Designing a minibinder against bacterial PyrR

An arginine in a loop of the bifunctional protein PyrR is the landmark of this site, offering a binder both a positive charge and a long side chain to lie against. With it come a proline in the same loop and a helix of mixed charged and hydrophobic residues. All structures and outcomes here are computed, and statements about binding describe the quality of a predicted interface, with no experiment behind them.

Target sequence: MELTFKTQLLDEQAVRRALTRIAHEIVEKNKGIEDIVLIGIKTRGIHLAERLGERINAIEGTRVPVGSIDITLYRDDLKEKAEQPQIHGHEIPVSIKDKKVILVDDVLYTGRTVRAALDALIDLGRPKQIQLAVLIDRGHRELPIRPDYVGKNVPTSQTEVVAVQVKEIDGEDKVVLLERA

Starting binder: DDDYYYYNSIFETDYDEDGNFYLYFKETLYRKDDEEPYRTEEAYLYLRDKDGNPMDSYYVLYYDEDGNLIEEEYR

Backbone model:
């Protein structure tokens, strides 16, 4: 599959400003940080969650727990079994029972990744509330899932792909729009 | 839009009377001028049935500013 660059959606400063704004929105909407747990969906969501946690800590003066969930699709070697999500692991430093869990991901597309993360969370405990933060909402939802916090809404066509880059993995912070050939 | 904004008020989990586990959320679209509800959306995303099997069902209700049901969406 060939992808060609179409445009840059966010530069490094825009990514920083979006995460700072989302951090303030989280604190405002929840009236503080009591019982909040940030959980990043790997791969890039964990780095965004860590950055959000740092910004929230700066605003409130208190640490917010930050964890991760690794969601992948696994195909059975027998190939006759239905495709199903697989949970490879999680690193969550506190119980999520009765907590306000904020899932963090880089891009919201069909909602299927978030659905898999929700499924993984209920195996760990019953949270009081689950909220969703994404850097980009690109549309094309197949489930009734809306983000509570959005960096940028970027309606896309079916042939467009949003790529989020983070320094921890990609060496730079930016968001680009790509086109399938 | 310049005239509207969304406000999420609830994003909670529960079991229905048949034991299905669902996620419930409610979103209200407000007019910027008077901060009164313009439209309300309630969504039920079913995650697992009573036996623990994955579900992929959802149900969304749309209400106007007077609380009248104006649209349903489900699968």
């Amino acid at each position: 599959m060939e992808l060609t660059f179409k445009t840059q959606l966010l530069d490094e400063q825009a990514v920083r400003r979006a995460l700072t704004r989302i951090a303030h929105e989280i604190v405002e909407k929840n009236k503080g940080i009591e019982d909040i747990v940030l959980i990043g969906i790997k791969t890039r969501g964990i780095h965004l969650a860590e950055r959000l946690g740092e910004r929230i800590n700066a605003i409130e003066g208190t640490r917010v727990p930050v964890g991760s969930i690794d969601i992948t699709l696994y195909r059975d070697d027998l190939k006759e079994k239905a495709e199903q999500p697989q949970i490879h692991g999680h690193e969550i430093p506190v119980s999520i029972k009765d907590k306000k869990v904020i899932l963090v991901d880089d891009v919201l597309y069909t909602g299927r990744t978030v659905r898999a993360a929700l499924d993984a969370l209920i195996d760990l405990g019953r949270p009081k509330q689950i909220q969703l933060a994404v850097l980009i909402d690109r549309g094309h939802r197949e489930l009734p899932i809306r983000p509570d916090y959005v960096g940028k809404n970027v309606p896309t066509s079916q042939t467009e792909v949003v790529a989020v880059q983070v320094k921890e993995i990609d060496g730079e912070d930016k968001v680009v729009l790509l086109e399938r050939a | 839009d310049d005239d509207y904004y969304y406000y999420n008020s609830i994003f909670e989990t529960d079991y229905d009377e048949d034991g299905n586990f669902y996620l419930y959320f409610k979103e209200t679209l407000y007019r910027k001028d008077d901060e009164e509800p313009y439209r309300t959306e309630e969504a039920y995303l079913y995650l697992r049935d009573k036996d623990g099997n994955p579900m992929d069902s959802y149900y969304v209700l749309y209400y106007d500013e007077d609380g009248n049901l104006i649209e349903e969406e489900y699968r």

The binder has 75 residues, so any higher number belongs to the target, as does K29 where marked. Its strands meet the landmark arginine, R146, through Y6, E27 and E41, cover the proline P144, and reach the helix that runs through R115 and D123. Each trial mutates the best design so far, called the template.

Trial 1 makes E12->D + L23->K. Binder E12 has no lasting contact with the target, while L23, on strand 2, rests against L118. The change seems to hurt predicted binding, and the template stays. No reliable bound arrangement emerges. A lysine facing the hydrophobic L118 is a plausible cause, though the two mutations are not tested apart.

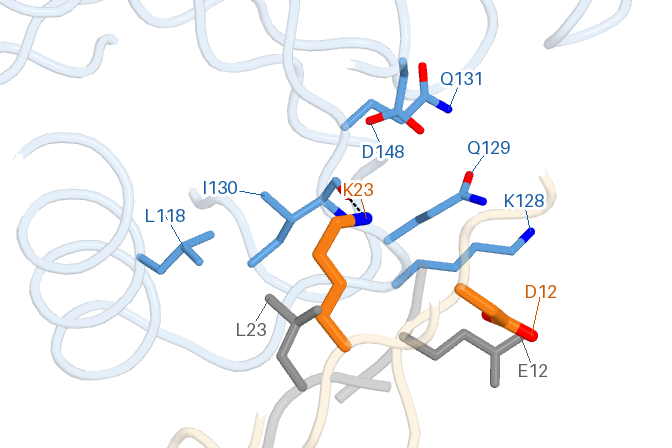
L23->K and E12->D with target L118, Q129 and I130; old side chains are gray, new ones orange and target residues blue. The close-ups each come from a single predicted structure, whose polar contacts are dashed; the discussion ignores those that don't recur across predictions.

Trial 2 makes F25->W + Y58->V. Both old rings lie against P144, and Y58, on strand 4, also meets L143. This variant loses predicted affinity and is dropped. It cannot be placed on the target with confidence, so one can only guess that tryptophan crowds the proline or that valine leaves it uncovered.

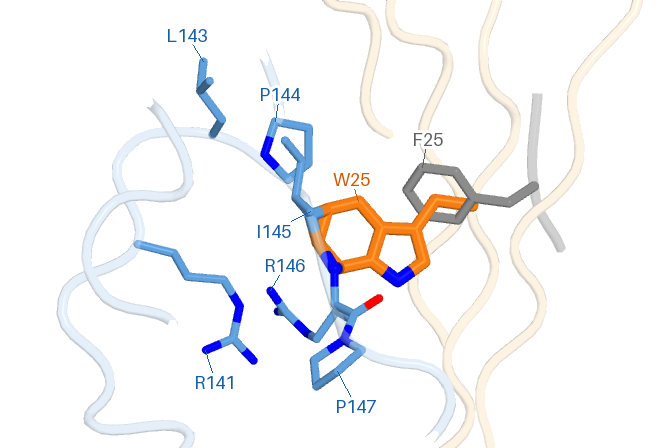
F25->W with target L143, P144, I145 and R146.

Trial 3 makes T13->R + F25->I. T13, on strand 1, hydrogen-bonds to R126 through backbone and side chain, and F25 touches P144. According to the structural model, the pair leaves binding about unaffected, so the template stands. The binder shifts: R13 lies along I122 and bonds to its backbone, and L47 reaches D119. These gains may be offset by R13 sitting near the equally positive R126 and by I25 only grazing P144.

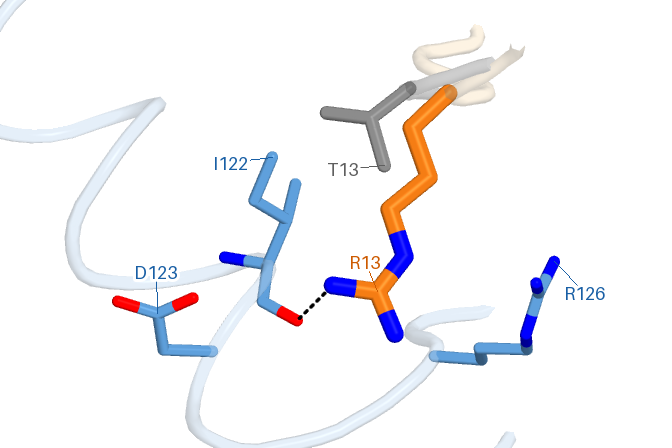
T13->R with target I122, D123 and R126, the old binder laid onto the new pose.

Trial 4 makes E27->Y + L47->F + Y58->W. E27, on strand 2, forms a salt bridge with R146; L47, on strand 3, touches R115 and I122; and Y58 covers L143 and P144. If we introduce all three, what we expect to see is far tighter binding, and this becomes the template. Y27 lies against R146 without the salt bridge, F47 spreads across R115, L118, D119 and I122, and W58 adds a hydrogen bond to the E142 backbone. Binder Y7 also reaches target K29, and the Y46 backbone bonds to R115. Larger rings probably fill the interface better, but none can take the credit alone.

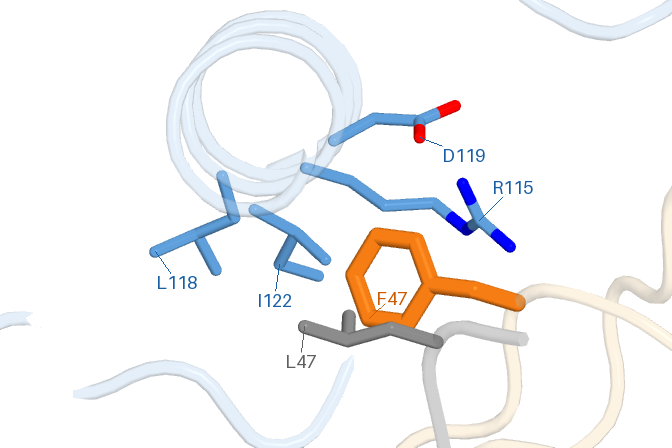
L47->F with target R115, L118, D119 and I122.

Trial 5 makes F11->A + P54->Y. F11, on strand 1, sits against P127 and I130, while the loop residue P54 brushes Q84. The variant is expected to bind on par with the template, and it is not kept. A11 still reaches I130, and Y54 only skims Q84, R115 and D119. The ring at position 11 appears dispensable, unless the new tyrosine compensates for it.

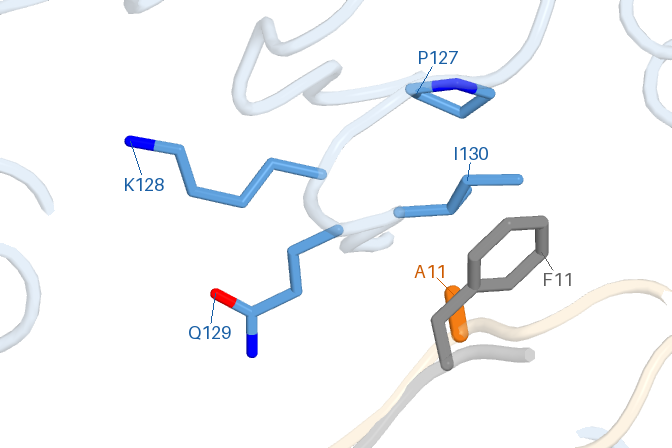
F11->A with target P127, K128, Q129 and I130.

Trial 6 makes L45->M + F47->D, both on strand 3, where L45 touches P144 and F47 covers the target helix. The change seems to hurt modelled binding badly and is discarded. No dependable complex is predicted. Aspartate would remove the cover from L118 and I122 and bring a negative charge near D119, which makes it the likelier culprit, although methionine may contribute.

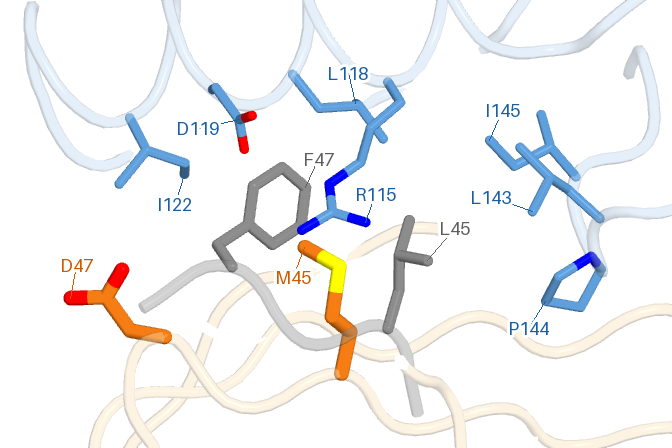
L45->M and F47->D with target L118, D119, I122 and P144.

Trial 7 makes T13->S + Y27->L. T13 hydrogen-bonds to R126, and Y27 leans on R146. The variant loses affinity in the prediction, leaving the template in place. S13 still bonds to R126 and L27 still meets R146, while binder F25 loses the contact it has with L118 in the template. A flat ring may suit arginine's flat charged group better than leucine does, but the contacts say little.

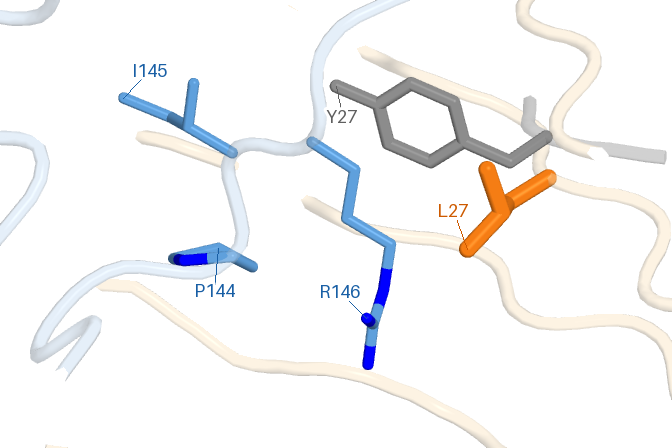
Y27->L with target P144, I145 and R146.

Trial 8 makes A43->Y + D56->L. A43, on strand 3, sits against P144, and the loop residue D56 forms a salt bridge with R115. According to the structural model, the pair greatly decreases binding, so it is set aside. Y43 still touches P144, and L56 trades the salt bridge for contact with L143. Binder F25 moves from L118 to P144, and the Y46 backbone lets go of R115. The lost charge pair, extra bulk over the proline, or both could be responsible.

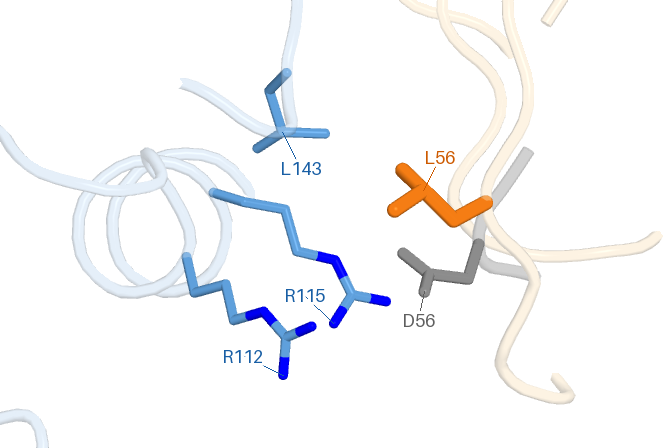
D56->L with target R112, R115 and L143.

Trial 9 makes S9->W + F47->W. S9, on strand 1, hardly reaches Q129, whereas F47 spans the helix from R115 to I122. If we introduce both tryptophans, the prediction is much looser binding, and neither is kept. W9 makes a backbone bond to Q129 and touches I130, Q131 and D148. W47 hydrogen-bonds to D119 but leaves I122, and the Y46 bond to R115 disappears. The added contacts may come at the price of a poorer fit along the helix.

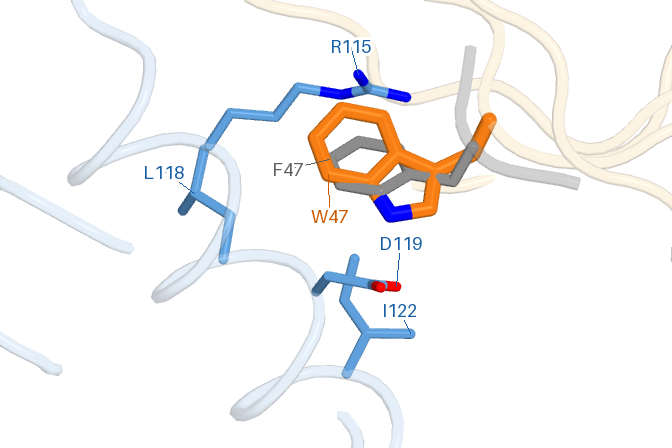
F47->W with target R115, L118, D119 and I122.

Trial 10 makes F11->W + F47->W, enlarging the ring on P127 and I130 and the ring on the helix. The variant is predicted to bind more weakly than the template, which stays. W11 extends to I122 and Q129, while W47 bonds to R115 and D119 but no longer touches L118. Binder F25 also leaves L118, and Y46 again loses its bond to R115. Two setbacks sharing W47 suggest that it is too large here, though it is never tried alone.

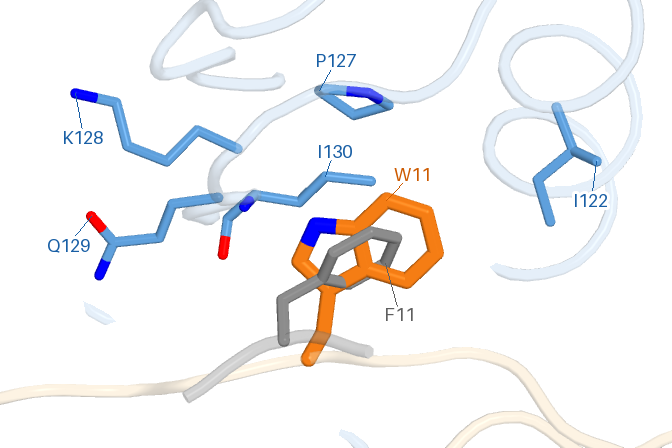
F11->W with target I122, P127, Q129 and I130.

Trial 11 makes N8->L + E41->Y. N8, on strand 1, bonds through its backbone to Q129 and D148 and through its side chain to the I130 backbone. E41, on strand 3, forms a salt bridge with R146. The change seems to hurt predicted binding severely and is dropped. Both new residues make only glancing contact, and binder W58 slips off L143. Leucine cannot replace the amide's hydrogen bond, nor tyrosine the charge, and either loss could explain the result.

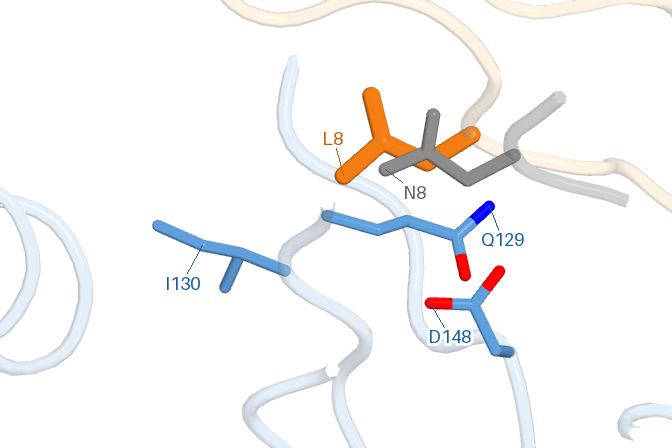
N8->L with target Q129, I130 and D148.

Trial 12 makes N8->F + Y46->H + D56->N. N8 bonds to Q129, I130 and D148, while the Y46 backbone and the D56 carboxylate both hold R115. The variant loses a great deal of computed affinity and is not carried forward. F8 has no stable partner, H46 scarcely meets R115, and N56 offers a hydrogen bond in place of the salt bridge. Strand 1 contacts also rearrange, with Y7 lying against R146 instead of Y6. Weakened polar anchoring is a reasonable reading, consistent with trials 8 and 11.

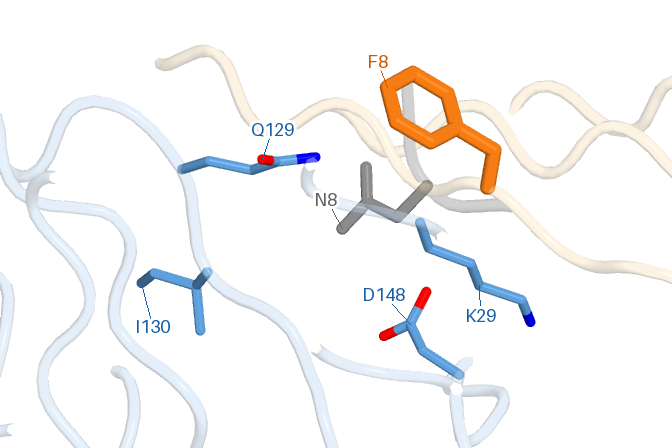
N8->F with target K29, Q129, I130 and D148.

Trial 13 makes Y6->Q + L23->V. Y6, on strand 1, lies against R146 and hydrogen-bonds to it, and L23 touches L118 and I122. According to the structural model, the pair increases binding, and it becomes the template. Q6 stays against R146 and bonds to D148, while V23 only brushes I122. Binder S9 gains a bond to D148 and binder L29 reaches R146, though Y7 eases away from target K29. The new bonds to D148 may drive the gain, but a contribution from the smaller, still hydrophobic valine cannot be excluded.

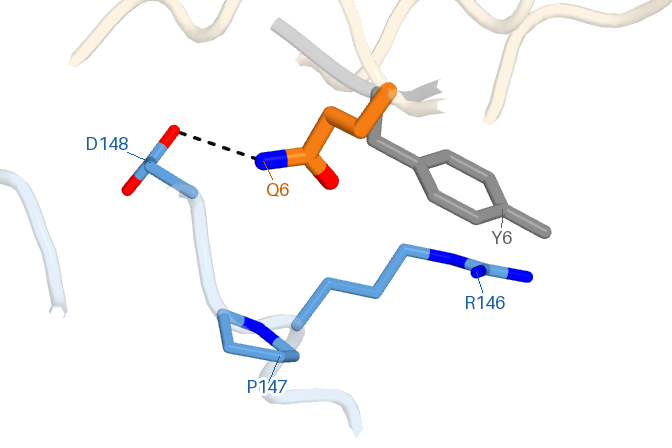
Y6->Q with target R146, P147 and D148.

Trial 14 makes Y7->A + I10->Y, both on strand 1. Y7 now just grazes target K29, and I10 has no persistent target contact. If we introduce the pair, what we see in the model is tighter binding, and it becomes the template. A7 is as marginal to the interface as Y7 was, and Y10 finds no steady partner, so the contacts do not explain the gain.

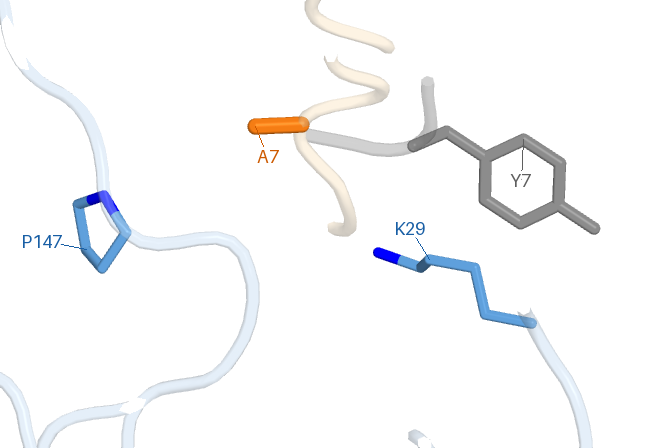
Y7->A with target K29 and P147.

Trial 15 makes F21->I + L29->K + E41->A. On binder strand 2, F21 rests on I122 and L29 on R146, while E41 pairs with the charge of R146. The variant is expected to show far weaker binding than the template and is discarded. I21 still meets I122, but the new lysine and alanine make no lasting contact, and L45 comes off P144. Stripping R146 of its acidic partner while placing a positive charge nearby is the likely cost.

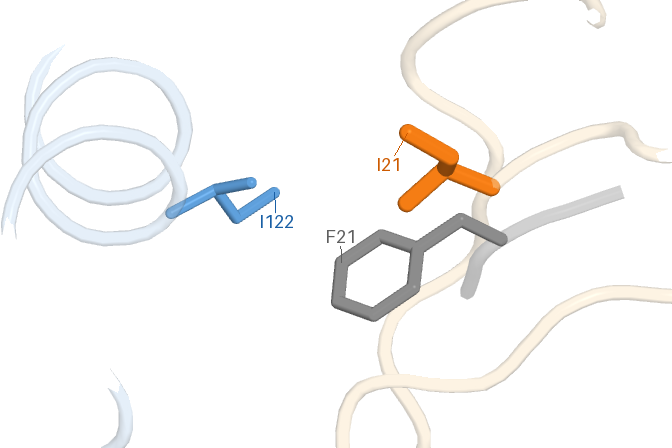
F21->I with target I122.

Trial 16 makes R48->P + W58->Y. R48, on strand 3, forms salt bridges with D119 and D123, and W58 covers L143 and P144. The change seems to hurt predicted binding, so the template stays. Y58 covers the same residues, but P48 merely skims R115, and F47 loses I122. The missing salt bridges and proline's poor fit in a strand probably matter, though the smaller ring at 58 may too.

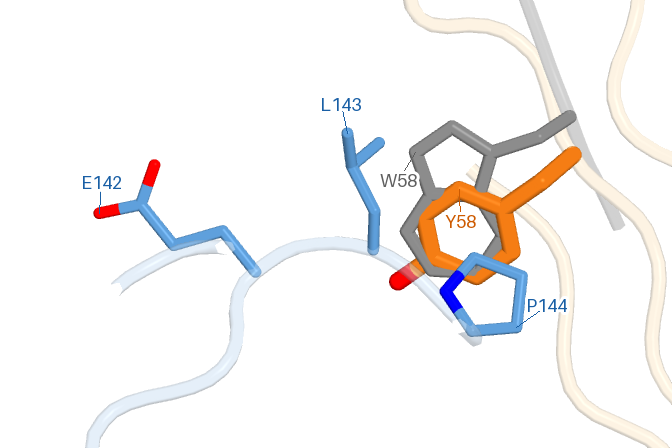
W58->Y with target E142, L143 and P144.

The best design is the template from trial 14, carrying Y6->Q + Y7->A + I10->Y + L23->V + E27->Y + L47->F + Y58->W. Its interface is modelled with confidence, and its predicted binding is far better than that of the start.

Final binder: DDDYYQANSYFETDYDEDGNFYVYFKYTLYRKDDEEPYRTEEAYLYFRDKDGNPMDSWYVLYYDEDGNLIEEEYR

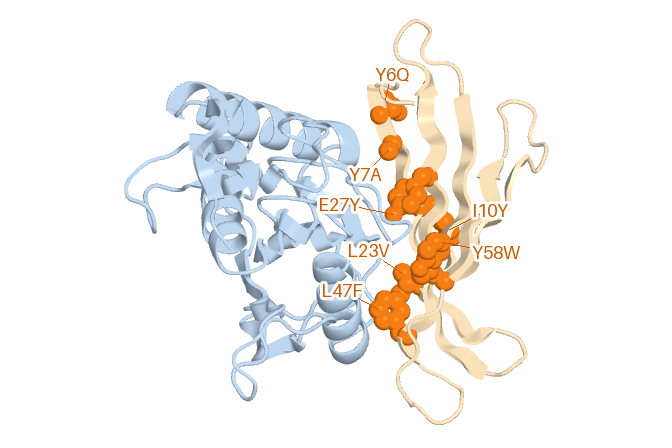
The final complex, with the target pale blue, the binder pale orange and side chains that differ from the start as orange spheres.

The predictions favor a binder that combines aromatic cover with matched charges. Target R146 is best served by an acid at binder position 41, with tyrosine at 27 and leucine at 29 alongside. The L143 and P144 patch takes tryptophan at 58, with the smaller hydrophobic A43, L45 and V60 around the proline. The target helix favors phenylalanine at 47, supported by F21 and F25, with arginine at 48 facing D119 and D123 and the backbones of 46 and 55 bonding to R115. On strand 1, the polar S9 and T13 bond to Q129, D148 and R126, while position 11 appears to tolerate a small side chain.

Because every trial combines mutations, the warnings about single positions are inferences. The predictions disfavor lysine at 23 or aspartate at 47 against the helix, tryptophan at 47, a bulky ring at 43, proline at 48, and loss of the acid at 41. Variants that replace N8 or D56 also fare poorly, although neither residue is among the final design's steady contacts.